Scientist: The target is translation initiation factor IF-1 from Burkholderiaceae: MAKEELIELDGIVDEVLPDSRYRVTLDNGVVVGAYASGRMRKNHIRILAGDRVTLELSVYDLTKGRINFRHKDERAGGGAPRAPMRRR

The starting nanobody, numbered sequentially like the target, is: QVQLQESGGGLVQPGGSLRLSCAASGFIADEDQMSWVRQAPGEGREWVSTIRGDDGKTYYADSVEGRFTIARDNVKNTLYLLMDSLKSDDTAVYYCARYVEIDGFDFKAYWGQGTQVTVSS

Predicted complex (target, then binder):
Amino acid sequence: MAKEELIELDGIVDEVLPDSRYRVTLDNGVVVGAYASGRMRKNHIRILAGDRVTLELSVYDLTKGRINFRHKDERAGGGAPRAPMRRR
Amino acid sequence: QVQLQESGGGLVQPGGSLRLSCAASGFIADEDQMSWVRQAPGEGREWVSTIRGDDGKTYYADSVEGRFTIARDNVKNTLYLLMDSLKSDDTAVYYCARYVEIDGFDFKAYWGQGTQVTVSS
């Protein structure tokens, strides 16, 4: 693991944006832009608003992260309540 | 471009208190998110606390929760970190960060130059 270049933080997807981009509120309260890792895109892993994800971020640039994991629904409680102000 | 300048650091004994300030040289939008991040000697940066611009909610790393308080004065364009019950592990350079939303995806971070906090007996 790189020394202080990357950290992993969990968060909730607020909004799905065009071109496989996402707006995510991290558990530490910071809102960032995110994009799916190449592995997730290659495997066609679908990410929706309300999904809980893990992001890789640089502590020197906490404005952008790469989603490397989508947490599975533990039951029927997957996906957050619809995004209230989401648009397609 | 708005510049951030931290102050209030210093040498303090364990159990002591300090108040850090982060003054902005210009306007800071109410919706900007702001954080404190610290870096101990020989270590990477560690997030400490965030205050959200939209609802004012505050967040703290587990290592400081209950001891540190983040506050923001939008009239003075100043962010504060009130540190109580300081421990030697809190020794670090403390940086103020401002996150400005460019659009729904892009954010830009602005950093201060840091202020040194040293906790030693």

All structures and binding effects here are computed predictions, not laboratory measurements.

What does Y59H+F105R+F107Y do to the binder?

Colleague: Predicted affinity decreases. This mutant alters one aromatic residue in CDR2 and two in CDR3, but neither it nor the start is placed reliably on the target, so contacts offer no explanation.

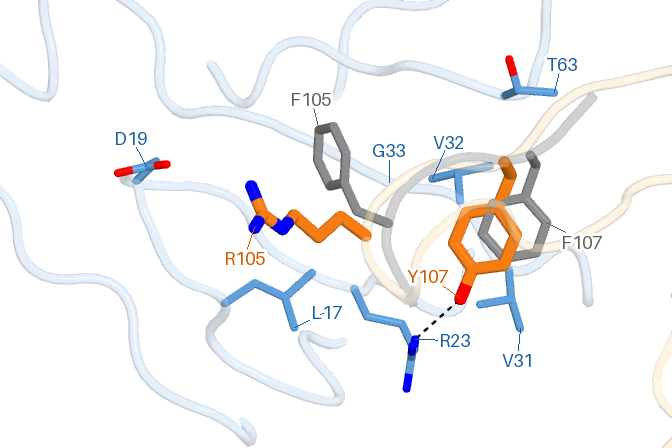
F107Y and F105R near target Leu17, Arg23 and Val31, with old side chains gray, new ones orange and target residues blue. The close-ups each come from a single predicted structure, whose polar contacts are dashed; the text counts only contacts that most of the models share.

Scientist: And Y99M+E101R+F105Q, all in CDR3?

Colleague: It ranks worse than the start. Two rings go and a charge reverses, with the binding arrangement still uncertain.

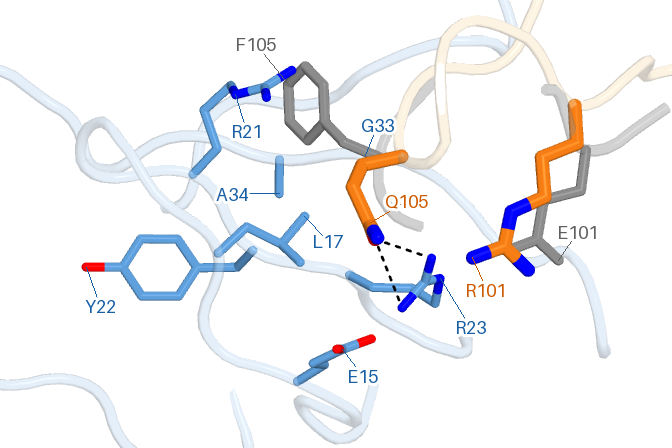
F105Q and E101R near target Leu17, Arg21 and Arg23.

Scientist: What about Q33F+Y59T?

Colleague: That pair is expected to reduce affinity. CDR1 trades an amide for a ring and CDR2 loses a ring, without a credible complex emerging.

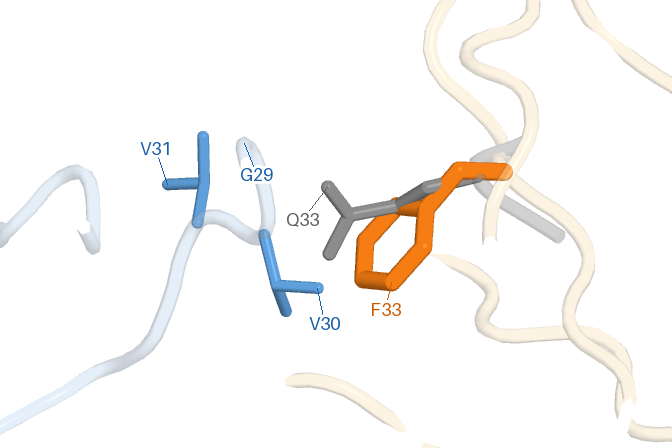
Q33F beside target Gly29, Val30 and Val31.

Scientist: Y59N by itself?

Colleague: It is predicted to be damaging. This suggests position 59 prefers tyrosine to a small amide, though no dependable geometry shows why.

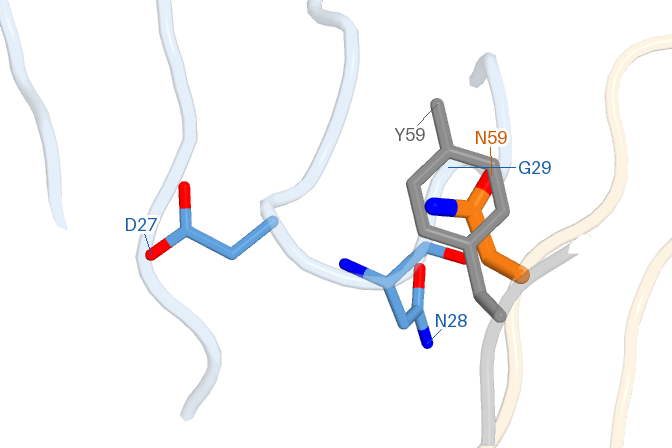
Y59N beside target Asp27, Asn28 and Gly29.

Scientist: How does Y99N+F107R fare?

Colleague: It ranks worse, so the start remains the parent. Two CDR3 aromatics give way to polar side chains, and the placement stays unresolved.

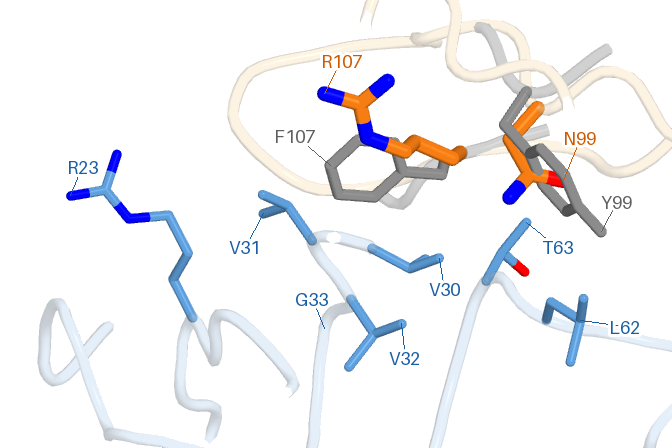
F107R and Y99N near target Val30, Val32 and Thr63.

Scientist: What happens with G104K?

Colleague: Predicted affinity increases, and this mutant becomes the parent. The nanobody now adopts a defined position. Its CDR3 Lys104 forms a salt bridge with target Glu15, lies against Glu15 and Leu17, and hydrogen-bonds through its backbone to target Arg23. Lysine plausibly suits this strand because it offers a hydrocarbon stem to the leucine and a positive tip to the glutamate, both of which glycine lacks.

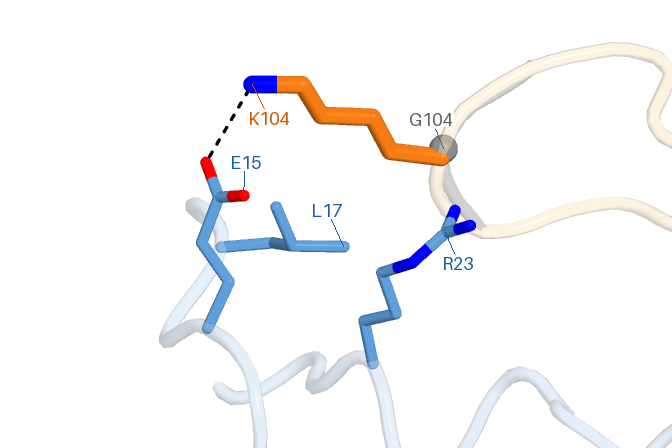
G104K with target Glu15, Leu17 and Arg23.

Scientist: On that parent, T50M+F107M?

Colleague: The modelled interaction gets weaker. In the parent, CDR2 Thr50 hydrogen-bonds to the backbone of target Asn28 and touches Gly29, while binder Phe107 rests on target Val31, Val32 and Thr63. Methionine supplies neither hydroxyl nor ring, and either loss could explain why the placement becomes uncertain.

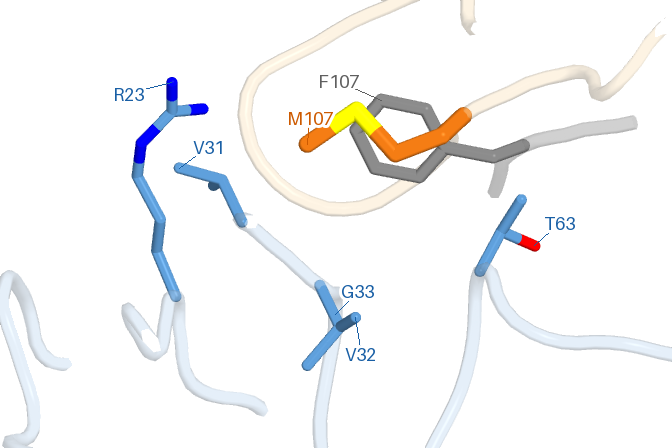
F107M near target Val31, Val32 and Thr63.

Scientist: And Y59H+K104Y?

Colleague: It ranks far worse, with no trustworthy arrangement. Binder Tyr59 covers target Asn28 and Gly29 in the parent. This mutant shrinks that ring and also removes the charge paired with target Glu15, so the blame cannot be divided.

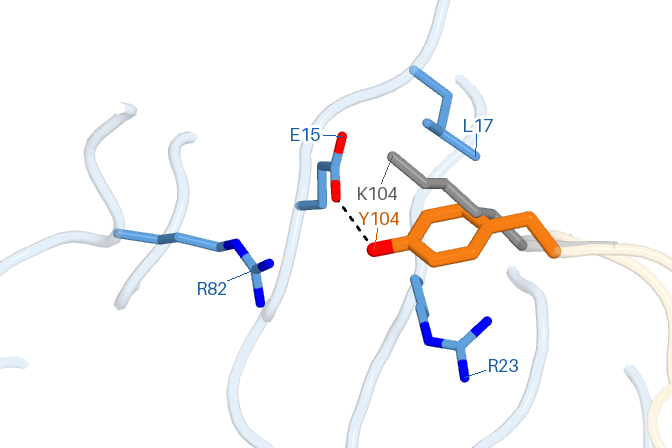
K104Y near target Glu15, Leu17 and Arg23.

Scientist: What does F105D do alone?

Colleague: Predicted affinity decreases. Binder Phe105 nestles among target Leu17, Arg21, Gly33, Ala34 and Lys64, its backbone hydrogen-bonding to that lysine. Aspartate keeps the Leu17 contact and gains a salt bridge with Arg21, but loses the rest, and binder Asp106 loses its salt bridge to Lys64. Apparently a new charge pair cannot replace the ring's broad coverage.

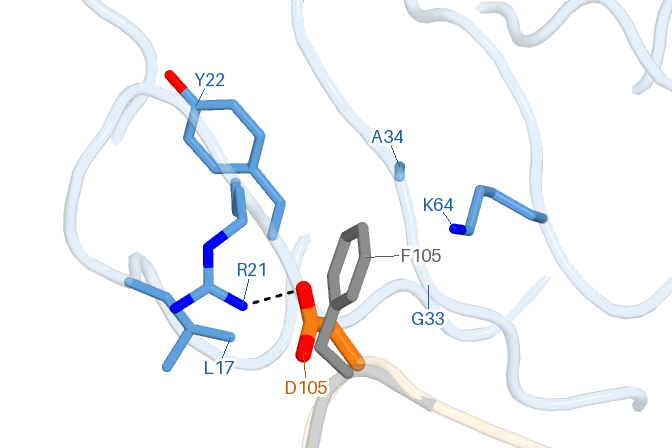
F105D among target Leu17, Arg21 and Lys64.

Scientist: And combined, as Q33Y+F105D?

Colleague: The modelled interaction gets much weaker, and the complex is no longer well defined. In the parent, Gln33 lies along target Val30 and Val31 and hydrogen-bonds to the Val31 backbone. Since the drop exceeds that for F105D alone, tyrosine probably fits this strand less well than the amide.

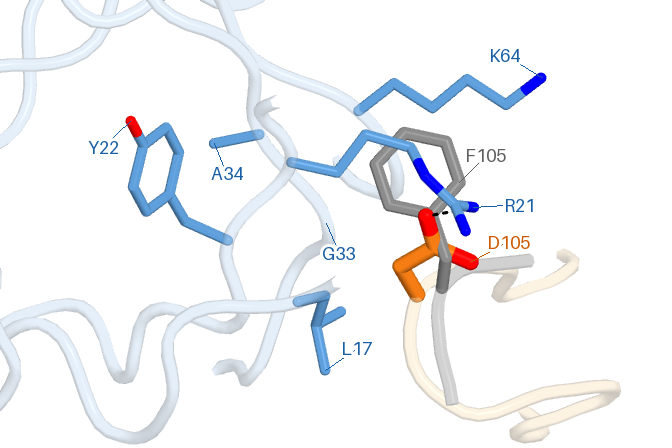
F105D with target Arg21, Gly33 and Ala34.

Scientist: How about E101D+F105Q?

Colleague: That is expected to reduce affinity sharply, and no reliable placement survives. The parent's Glu101 forms a salt bridge with target Arg23. Aspartate may be too short to reach, while glutamine removes the ring at 105, and the two effects are not separated.

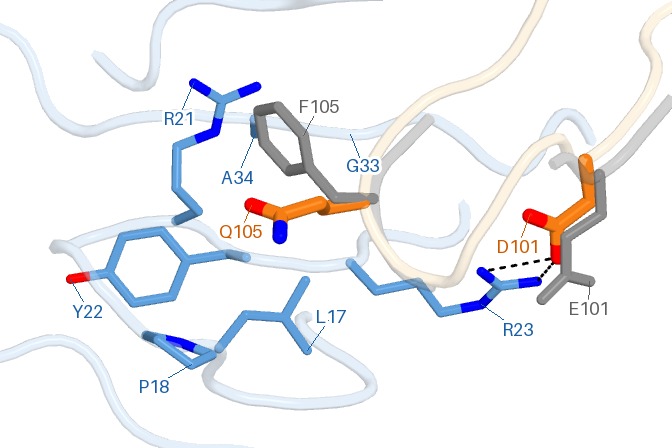
F105Q and E101D near target Leu17, Arg21 and Arg23.

Scientist: What comes of T58R+D106N+A109L?

Colleague: Predicted affinity increases greatly, and all three changes carry forward. In CDR3, Asn106 hydrogen-bonds to target Lys64 where aspartate made a salt bridge. Binder Leu109 grazes target loop residues Leu62 and Thr63, whereas alanine brushed only Thr63. Position 58 in CDR2 has no lasting target contact before or after. These modest differences do not explain so large a gain or single out any change.

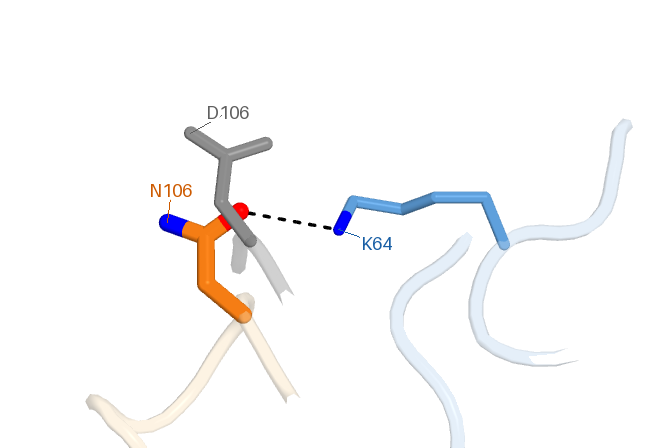
D106N beside target Lys64.

Scientist: What about K104Y alone, on this parent?

Colleague: It ranks worse. Tyrosine keeps the backbone hydrogen bond to target Arg23 and leans on that residue, but gives up the Glu15 salt bridge and the packing with Glu15 and Leu17. That points to the lysine side chain itself being valuable.

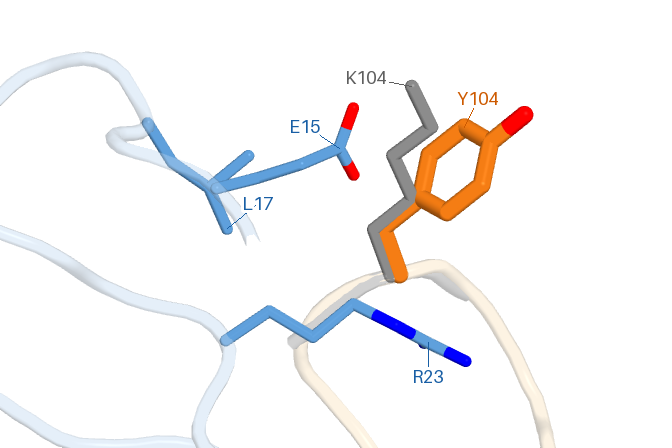
K104Y with target Glu15, Leu17 and Arg23.

Scientist: And E31K+F105Y?

Colleague: The pair is predicted to be advantageous and becomes the parent. Binder Tyr105 occupies the same patch as phenylalanine and shows a backbone hydrogen bond to target Lys64 that the previous parent lacks. Phenylalanine makes that bond in some other designs, however, so it is not specific to tyrosine. Position 31 in CDR1 reverses charge without steadily touching the target. Either change could be responsible.

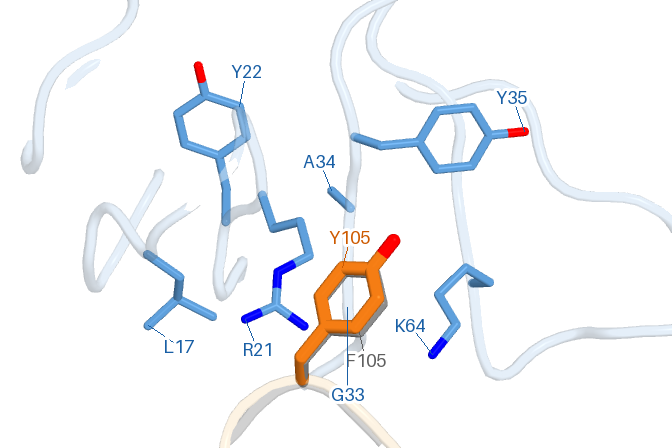
F105Y among target Leu17, Arg21, Ala34 and Lys64.

Scientist: How does Y99F+Y105F+F107M compare?

Colleague: The modelled interaction gets weaker. Binder Phe99 keeps tyrosine's contacts with target Val30 and Thr63 and adds Leu62, while position 105 retains its contacts. Binder Met107 still meets target Val31 and Thr63 but loses Val32. Poorer packing there may contribute, though two hydroxyls disappear at the same time.

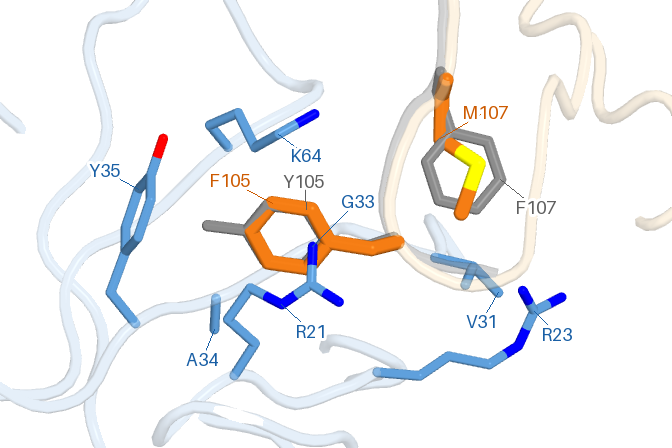
Y105F and F107M near target Arg21, Val31 and Lys64.

Scientist: What about Y99L+K104E+L109I?

Colleague: Predicted affinity decreases steeply. Binder Glu104 retains its contact with target Leu17 and its backbone bond to Arg23, but loses the salt bridge to Glu15, which probably now repels it. Binder Leu99 holds target Thr63 but not Val30, and binder Thr50 loses its bond to target Asn28. There are gains too: binder Ile109 settles against target Thr63, framework Arg45 meets target Val59 and Tyr60, and binder Trp111 hydrogen-bonds to that tyrosine's backbone. They suggest a shifted fit that fails to compensate.

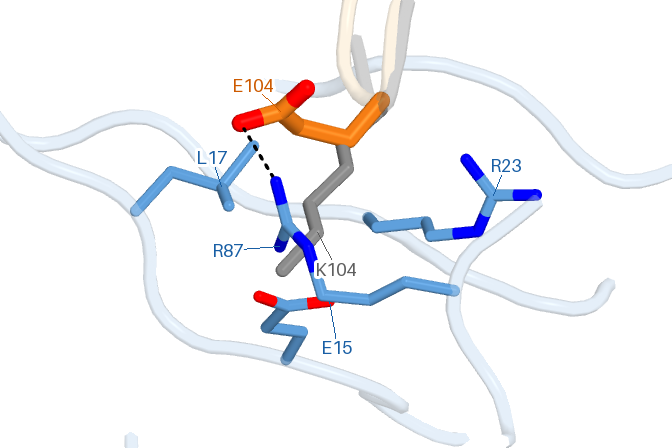
K104E near target Glu15, Leu17 and Arg23.

Scientist: And just Y99F+Y105F?

Colleague: This mutant ranks worse, so the parent stays. Both rings keep their packing partners, although the backbone bond from binder position 105 to target Lys64 disappears. At least one tyrosine hydroxyl seems useful, but the contacts do not reveal which or why.

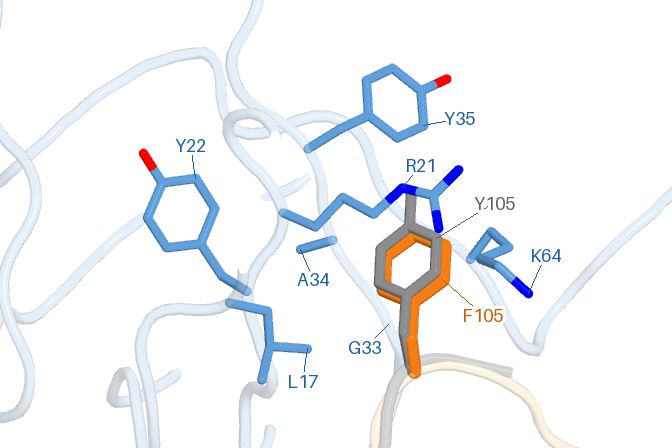
Y105F among target Leu17, Arg21 and Lys64.

Scientist: Which design is best overall?

Colleague: The one carrying E31K+T58R+G104K+F105Y+D106N+A109L. It ranks far better than the start, and its interface is predicted with moderate confidence. Its sequence is: QVQLQESGGGLVQPGGSLRLSCAASGFIADKDQMSWVRQAPGEGREWVSTIRGDDGKRYYADSVEGRFTIARDNVKNTLYLLMDSLKSDDTAVYYCARYVEIDKYNFKLYWGQGTQVTVSS

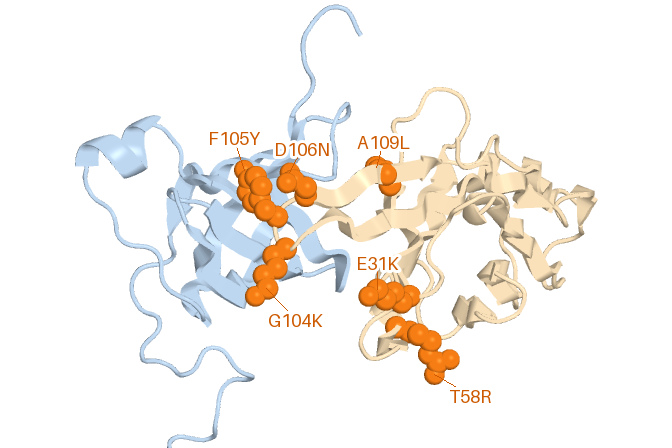
The final complex, with the target pale blue, the binder pale orange and side chains that differ from the start as orange spheres.

Scientist: So what does this target want from a binder?

Colleague: The predictions favor a CDR3 that combines complementary charges with aromatic packing. The clearest preferences are lysine at 104, against target Glu15 and Leu17, and a ring at 105, among target Leu17, Arg21, Gly33, Ala34 and Lys64. Binder Tyr99 and Phe107 cover the target's Val30 to Val32 stretch and Thr63, while binder Glu101 pairs with target Arg23 and binder Asn106 hydrogen-bonds to target Lys64.

Outside CDR3, the polar binder residues Gln33 and Thr50 bond to the target backbone, and the rings of Tyr59 and framework Trp47 rest on target Asn28. Binder Arg58, Asn106 and Leu109 are supported only as a group, as are Lys31 and Tyr105.

The predictions disfavor tyrosine at 104 and aspartate at 105, even though the latter adds a salt bridge. With less certainty, since the evidence comes from combined changes, they also argue against an acid at 104, shortening Glu101, removing the rings at 99 and 107, or replacing the hydrogen-bonding side chains at 33 and 50 with bulkier ones.